# Reading the interface between a minibinder and ureidoglycolate lyase

The target was a bacterial ureidoglycolate lyase.

Target sequence: MQKITQKSFRRYGRLIHYPAKKTKGTVRNLWRIVHTEKANVGWRIAYLVLRDKSIGRMECHPYSDETFEPVKGKALLFVSKTKDLNDVECFLLDQPVILFKGIWHGLMTLGTETEIKIMENSKVTCRYWPFGFRVRSLKDLDKKREGEC

Starting minibinder sequence: GRRYISLTEEELKEYEKKVDQKGLKEFAGMSFEEFVDYVEKEAKKYDDEDLKQFYEYISDFKDDFDDNDPDDRDIQKELVIKFLAIMMERAKRQ

Computed backbone of the complex, before any changes:
């Protein structure tokens, strides 16, 4: 399981943050635009109360980005650029991110539940990649990779 | 901007062949802070939105970047290819 940094997450998305180093030396409000949707589309805000402790599939949105903004609790975020189990990486979702379009993803909570705010286009295409088995952890995923060689 | 942030491995390989080879060697060889400072100057000089967005993106790496780590040198090369791709595609519009 990896911590999310801009370096570690660079292939999948971007952190929604203001870099701490740039906040020193001023008492003024600081702001910047992290992401812009240039297409003239609507948007929606969803709120997820995540209680799943395993995943059996991943999904992707080939034409739209999506935020995952943890509000309360901690979750694992599984991501992949492909439908290949060997490419799947696992992150601790403990800070807000935007996930790039086309990235396969899945979420599971570490505790009882994780509350996640989600912002995305009002119209979203969804594709699914079922595994044919359940994954409860990165360790469990590694076992499945070995067994399928 | 954001298109160049999310290039595929295949796109990176294609751009690596196409971009200015002298520039690739020079920028991949300098310190990361020097590279980020150079991109900031170019973004201001041309007042270009793709360069401004790219500068903001790469500046987020500064606190967590070790110039002596071979893996980080590889990441810098990746970022340099993306920068040079922006510069090359910008030059085509002129």
């Amino acid at each position: 399981m990896q911590k999310i940094t801009q370096k570690s997450f660079r292939r999948y998305g971007r952190l929604i943050h203001y870099p701490a180093k740039k906040t020193k030396g001023t008492v003024r409000n600081l702001w910047r635009i992290v992401h812009t949707e240039k297409a003239n589309v609507g948007w929606r805000i969803a709120y997820l109360v995540l209680r799943d402790k395993s995943i059996g599939r991943m999904e992707c949105h080939p034409y739209s980005d999506e935020t995952f903004e943890p509000v309360k609790g901690k979750a694992l975020l599984f991501v992949s650029k492909t439908k290949d189990l060997n490419d799947v990486e696992c992150f601790l979702l403990d800070q807000p991110v935007i996930l790039f379009k086309g990235i396969w993803h899945g979420l599971m909570t570490l505790g009882t539940e994780t509350e996640i705010k989600i912002m995305e286009n009002s119209k979203v295409t969804c594709r699914y990649w079922p595994f044919g088995f359940r994954v409860r952890s990165l360790k469990d995923l590694d076992k499945k990779r070995e067994g399928e060689c | 901007g954001r298109r160049y942030i999310s290039l595929t491995e295949e796109e990176l390989k294609e751009y690596e062949k196409k971009v200015d080879q002298k520039g690739l060697k020079e920028f991949a060889g300098m310190s990361f802070e020097e590279f980020v400072d150079y991109v900031e100057k170019e973004a201001k000089k041309y007042d270009d939105e793709d360069l401004k967005q790219f500068y903001e993106y790469i500046s987020d790496f500064k606190d967590d970047f070790d110039d002596n780590d071979p893996d980080d040198r590889d990441i810098q090369k990746e970022l340099v290819i993306k920068f040079l791709a922006i510069m090359m595609e910008r030059a085509k519009r002129q």

All structures and effects on binding described here were predicted by computer, and none was measured.

## Helix 5 and the N-terminal loop

Adding E78D to the binder made little difference to predicted binding. In the starting design, E78 on binder helix 5 formed a salt bridge with target R10. Aspartate carries the same negative charge on a side chain one methylene shorter, and D78 made no lasting contact with the target. That particular bridge therefore seemed dispensable, at least while an acid remained nearby. The starting design stayed on as the parent sequence, meaning the best design so far and the one from which the next mutant was made.

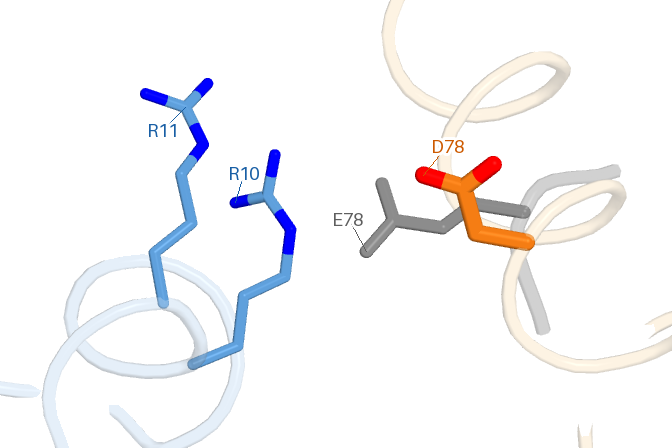
E78D is shown beside target R10 and R11, with the old side chain in gray, the new one in orange and the target residues in blue. Throughout, dashed lines are the polar contacts of just the one model drawn; the text follows the consensus of the predictions, so the two can differ.

The E78Q mutant was predicted to be a weaker binder than the parent sequence. Glutamine has about the reach of glutamate but no charge, so it cannot form a salt bridge with target R10. The mutant could not be placed reliably on the target, leaving its contacts unknown. Read alongside E78D, the result suggested that negative charge mattered more here than length. E78 was retained.

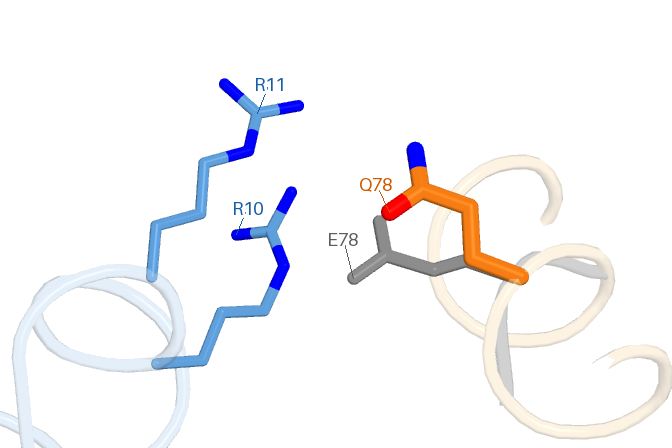
E78Q is overlaid on the parent's pose, next to target R10 and R11.

The sequence containing R3N bound the target more tightly in the prediction. R3, in the binder's N-terminal loop, had no stable partner, and N3 only grazed target H35 and T36. The clearer changes lay elsewhere. Binder R2 exchanged its hydrogen bond to the backbone of target T36 for a backbone hydrogen bond with target K38, while binder D50 and E78 gained salt bridges to target K38 and R11, respectively. Removing a long, positive side chain may have let the loop settle more comfortably against a positively charged surface. R3N was carried forward.

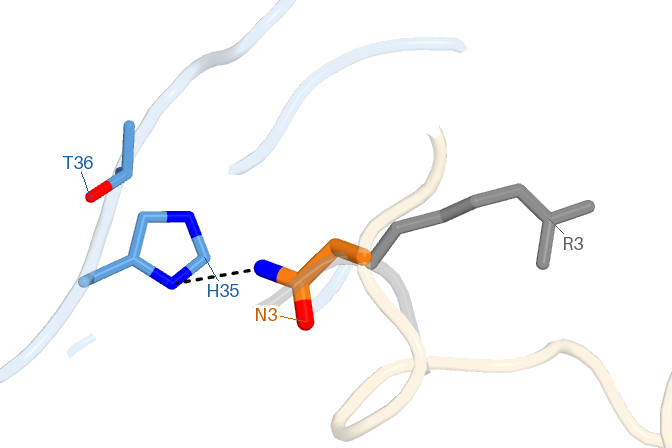
R3N is shown with target H35 and T36, the earlier binder overlaid on the mutant's pose.

## Acidic side chains on helices 4 and 1

With D64L came a large decline in predicted binding. D64, on binder helix 4, had rested against target K7 and made a backbone hydrogen bond with it. Leucine retains the backbone atoms but puts a hydrophobic group in place of the carboxylate, plausibly a poor exchange beside a lysine. No dependable structure of the mutant complex emerged to confirm that reading, and the mutation was dropped.

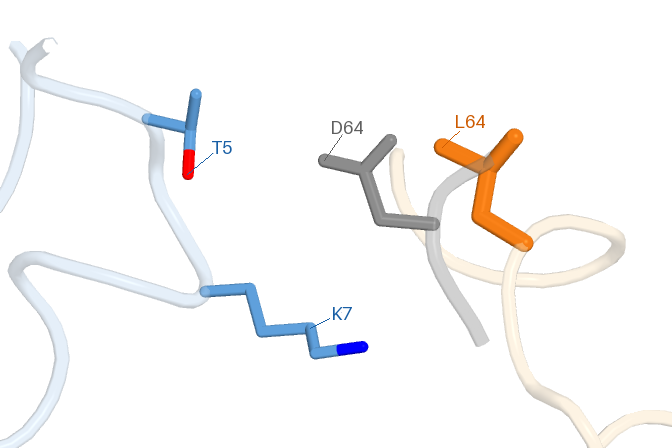
D64L is overlaid on the parent's pose, next to target T5 and K7.

Introducing E9D was predicted to raise binding to the target. In the parent sequence, E9 on binder helix 1 formed a salt bridge with target K81, and the shorter D9 did the same. Elsewhere, binder R2 lost its backbone hydrogen bond with target K38, and binder E78 lost its bridge to target R11. These contacts did not explain the gain. E9D was kept, making the parent sequence R3N+E9D.

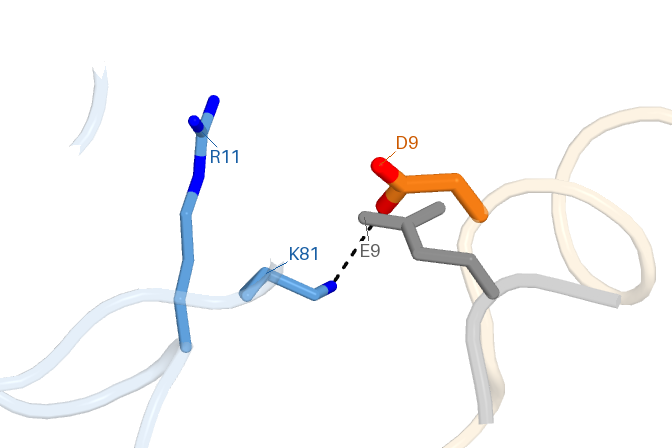
E9D is shown with target R11 and K81.

Adding E56Q left the expected binding about the same. E56, on binder helix 4, had only brushed target R14, K22, R32 and I33. The neutral Q56 lay against R32 and formed a hydrogen bond to the backbone of I33, while binder Y57 lost touch with target Q6. An amide can donate a hydrogen bond where a carboxylate cannot, and this may have offset the loss of charge near basic residues. The mutation was not adopted.

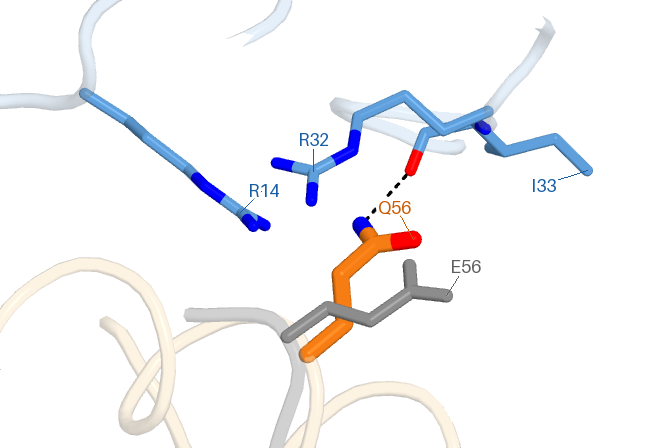
E56Q is shown with target R14, R32 and I33.

The D60E mutant was modelled as a weaker binder than the parent sequence. D60, also on helix 4, had touched target Q6 and formed salt bridges with target K22 and R32. The longer E60 kept Q6 and R32 but gave up K22, instead bridging to target R14, hydrogen bonding to H17 and leaning on P19. The new contacts evidently did not add up to a better interface. Perhaps the compact aspartate fitted this cluster of positive charges with less strain. D60 stayed.

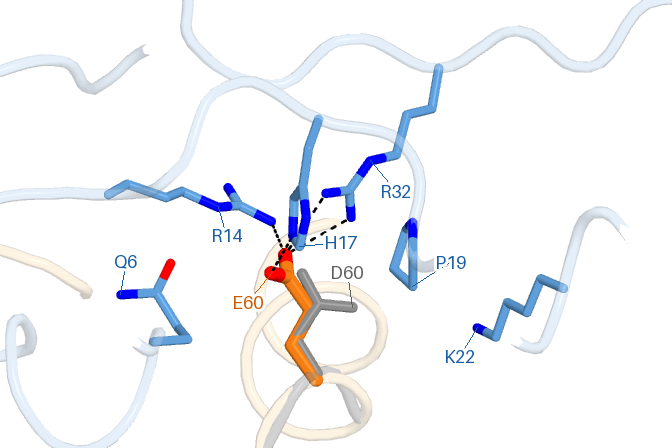
D60E is shown among target Q6, R14, H17, P19, K22 and R32.

The sequence containing D64H was predicted to bind the target far more loosely. In the current parent sequence, binder D64 lay against target T5 and K7, with a hydrogen bond to T5 and a backbone hydrogen bond with K7. The mutant's position on the target was too uncertain to interpret. Histidine is polar and leucine is not, yet both were very costly here, which suggested that the site favored the small size of aspartate, its charge, or both. D64 was retained.

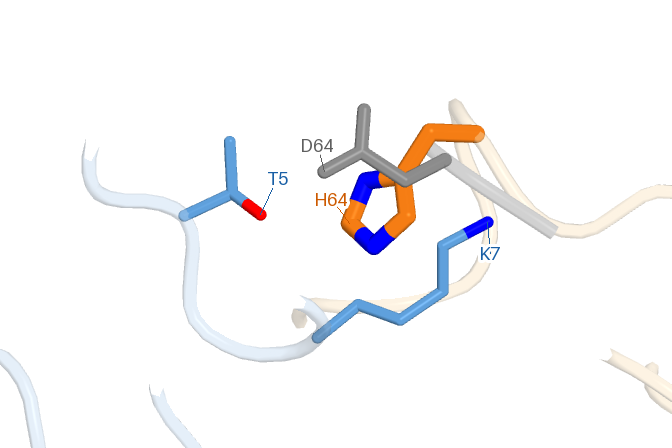
D64H is overlaid on the parent's pose, next to target T5 and K7.

## The surface facing target residues 6 to 14

Making the I75R mutation brought a steep decline in computed binding. I75, on binder helix 5, had nestled against target K7 and R10. Although lysine and arginine end in charged groups, their hydrocarbon stems offer a surface for a nonpolar neighbor. An arginine on the binder would bring another positive charge into that space, so repulsion was a likely cause, although no reliable arrangement of the complex was found. The mutation was discarded.

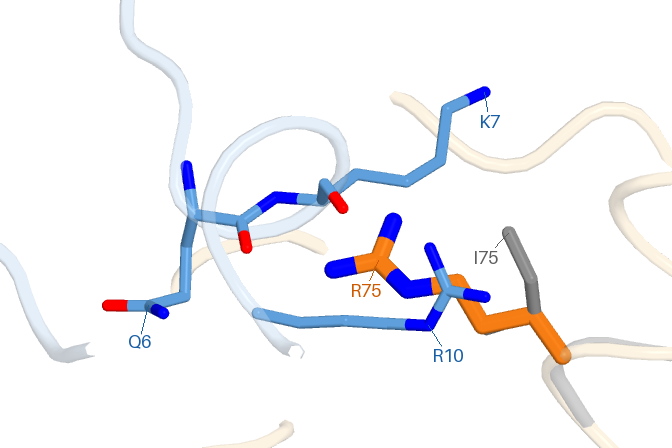
I75R is overlaid on the parent's pose, near target Q6, K7 and R10.

Introducing Y57Q was expected to lower binding sharply. The tyrosine, on binder helix 4, had lain against target Q6 and R14, whereas the mutant yielded no trustworthy placement. Glutamine can form hydrogen bonds, but it lacks the broad aromatic face that often pairs well with arginine. Loss of that surface was a reasonable explanation, and Y57 remained in the parent sequence.

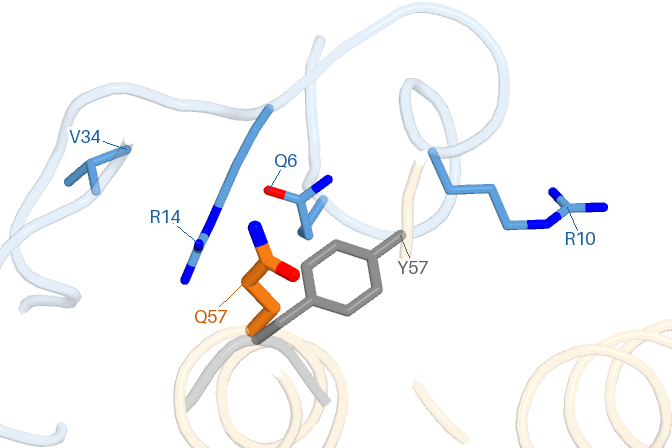
Y57Q is overlaid on the parent's pose, near target Q6, R10, R14 and V34.

Adding I75F to the binder made predicted binding much tighter. Where isoleucine had contacted target K7 and R10, phenylalanine lay against R10 and R11. An aromatic ring can cover an arginine's stem and also attract its charged end through a cation–π interaction. That chemistry would fit the order seen at this position, with phenylalanine ahead of isoleucine and arginine far behind.

The changes also reached the binder's N-terminal loop, where N3 gained a hydrogen bond to the backbone of target T36, S6 gained one to target D65, and T8 met target K101. Meanwhile, binder Y57 no longer rested on target Q6, nor binder F61 and D72 on target K7. Some of the benefit may therefore have come from a wider adjustment of the interface. The parent sequence became R3N+E9D+I75F.

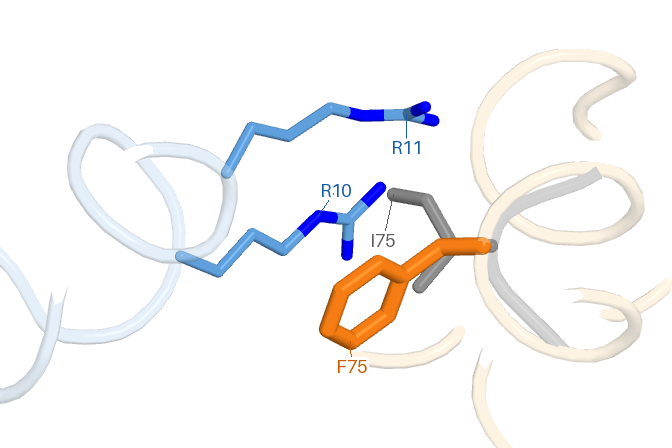
I75F is shown with target R10 and R11, the earlier binder overlaid on the mutant's pose.

## Helix 1 and the loop before it

The D9E mutant was about level with the parent sequence in predicted binding. This mutation restored the original glutamate on binder helix 1. Either acid touched target K81 and formed a salt bridge with it, and the mutant also gained a bridge from binder D74 to target R11. Because E9D had helped earlier while its reversal now cost nothing evident, the preference for aspartate may have depended on the rest of the interface. D9 was left in place.

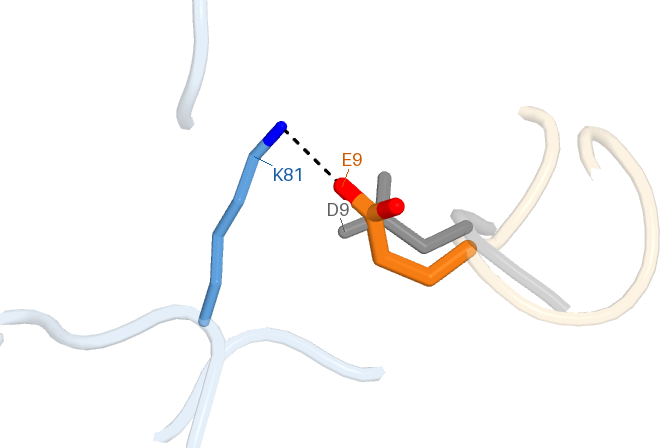
D9E is shown with target K81.

The sequence containing S6E bound more loosely in the calculation. S6, in the binder's loop, had sat against target F100 and formed a hydrogen bond with target D65. E6 preserved the F100 contact and found a hydrogen bond to target H35, but it placed a negative charge close to that of D65. Binder R2 regained its backbone hydrogen bond with target K38, while binder N3 lost its bond to target T36, and binder T8 and E11 lost their contacts with target K101. Repulsion from D65 probably unsettled the loop, a reminder that even a largely basic surface can have places unsuited to an acid. S6 was kept.

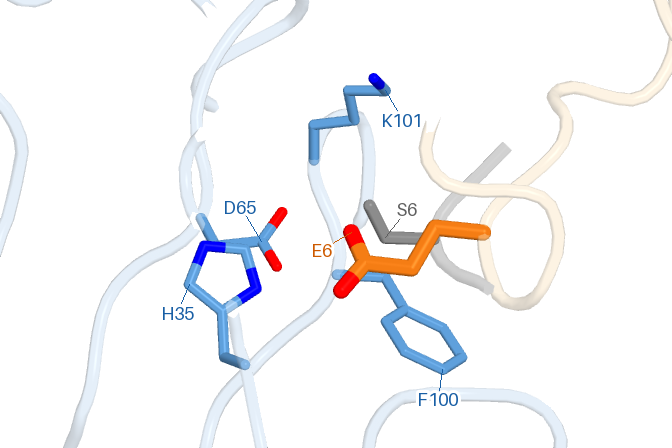
S6E is shown with target H35, D65, F100 and K101.

## Along helices 4 and 5

With S59D came no clear shift in predicted binding. On binder helix 4, the serine's hydrogen bond to target K22 became a salt bridge from aspartate to the same lysine. Charged groups must shed some water to pair, so a salt bridge is not automatically worth more than a hydrogen bond, and the trade may have been even here. The parent sequence kept S59.

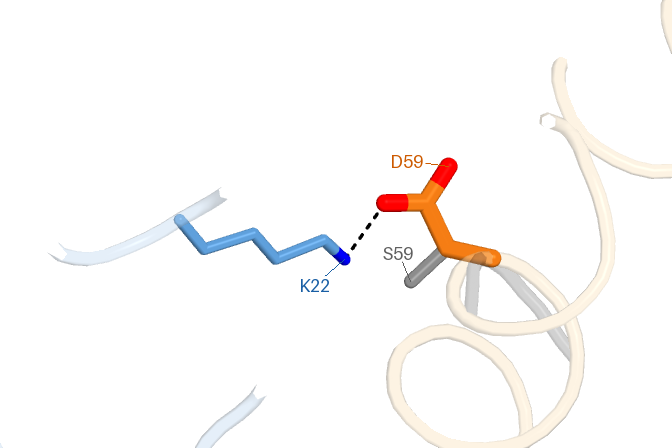
S59D is shown with target K22.

Introducing D72E was predicted to lower binding greatly. D72, on binder helix 5, formed salt bridges with target K7 and R10, and so did E72. The differences appeared on helix 4. Binder S59 lost its hydrogen bond to target K22, and binder D60 lost its bridges to target K22 and R32. In their place came a bridge from binder E56 to R32 and a hydrogen bond from D60 to target H17. Holding the same partners with a longer side chain may have displaced the binder enough to disturb the neighboring helix's contacts. D72 was retained.

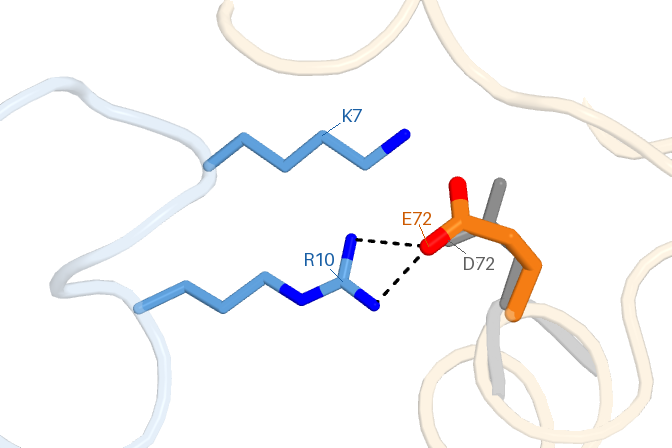
D72E is shown with target K7 and R10.

Adding Q53E made no appreciable difference to modelled binding. Q53, on binder helix 4, had touched target I33 and formed a hydrogen bond with target T36. E53 kept the hydrogen bond, lost the I33 contact and gained a salt bridge to target K38. The loss and gain appeared to balance, and the mutation was not carried forward.

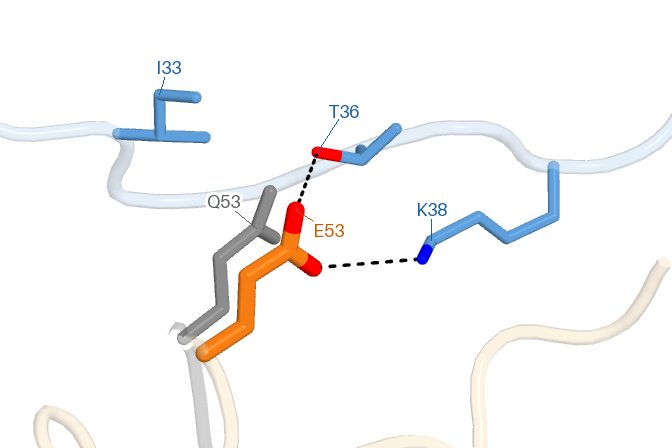
Q53E is shown with target I33, T36 and K38.

The D71E mutant was predicted to bind about as well as the parent sequence. D71, on binder helix 5, formed salt bridges with target R10 and R11 and a backbone hydrogen bond with R11. E71 kept the interactions with R11 but let go of R10. Binder D72 and E78 also paired with R10, which may have made the loss easy to absorb. The same lengthening that was so costly at position 72 was thus tolerated next door. D71 stayed.

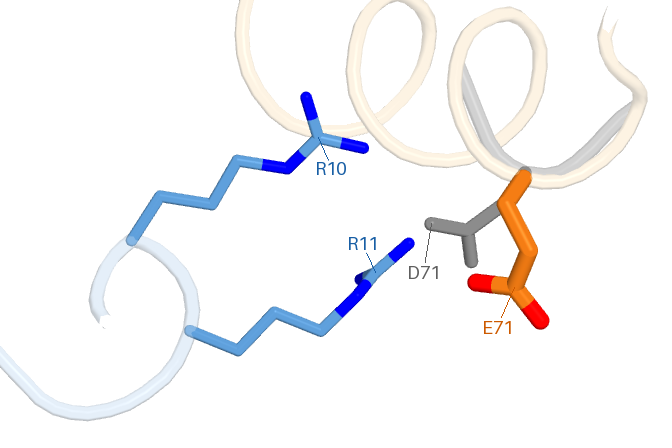
D71E is shown with target R10 and R11.

The sequence containing M88Y bound with essentially unchanged tightness in the prediction. Neither methionine nor tyrosine at this position on binder helix 5 made a persistent contact with the target, so the new ring presumably had nothing to act on. The parent sequence was unchanged.

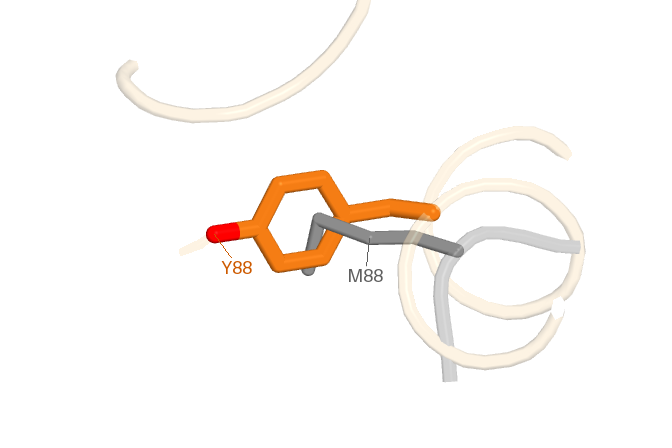
M88Y is shown with no target residue close enough to be drawn.

## The interface as a whole

The best design overall was R3N+E9D+I75F. It was predicted to bind far better than the starting design, and its interface was modelled with confidence.

Final sequence: GRNYISLTDEELKEYEKKVDQKGLKEFAGMSFEEFVDYVEKEAKKYDDEDLKQFYEYISDFKDDFDDNDPDDRDFQKELVIKFLAIMMERAKRQ

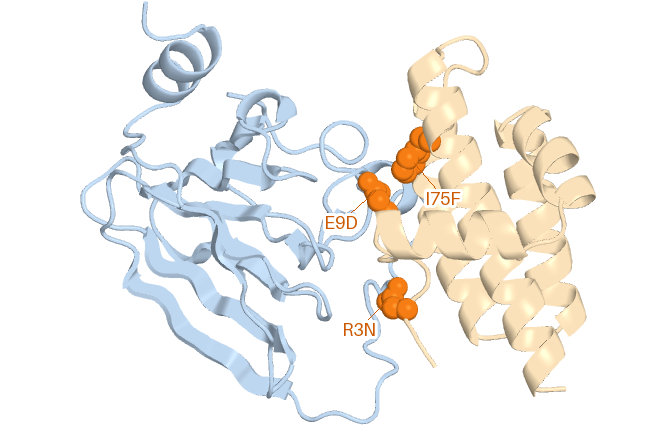
The whole final complex is shown with the target in pale blue, the binder in pale orange and the side chains that differ from the start as orange spheres.

The predictions favored a binder that met this target's lysines and arginines with both acids and aromatic rings. Binder F75 lay against target R10 and R11, and binder Y57 against target R14. Binder F61 contacted target Q6 and R10, although it was never varied. Around these rings, aspartate was preferred at binder position 60, facing target R14, K22 and R32, at position 64, beside K7, and at position 72, bridging to K7 and R10. Position 78 appeared to need a negative charge of either length, and either acid served at 71 and, in the final background, at 9. In the N-terminal loop, the predictions favored small, neutral, polar residues, with N3 beside target H35 and T36 and S6 beside target D65 and F100. The substitutions tried at binder positions 53, 56, 59 and 88 mattered little.

The predictions argued against putting like charges together, as with arginine at binder position 75 or glutamate at 6. They also disfavored removing the ring at 57, giving up the acid at 64 or 78, and lengthening the aspartates at 60 and 72, where the reach of the side chain seemed to matter even when its charge was preserved.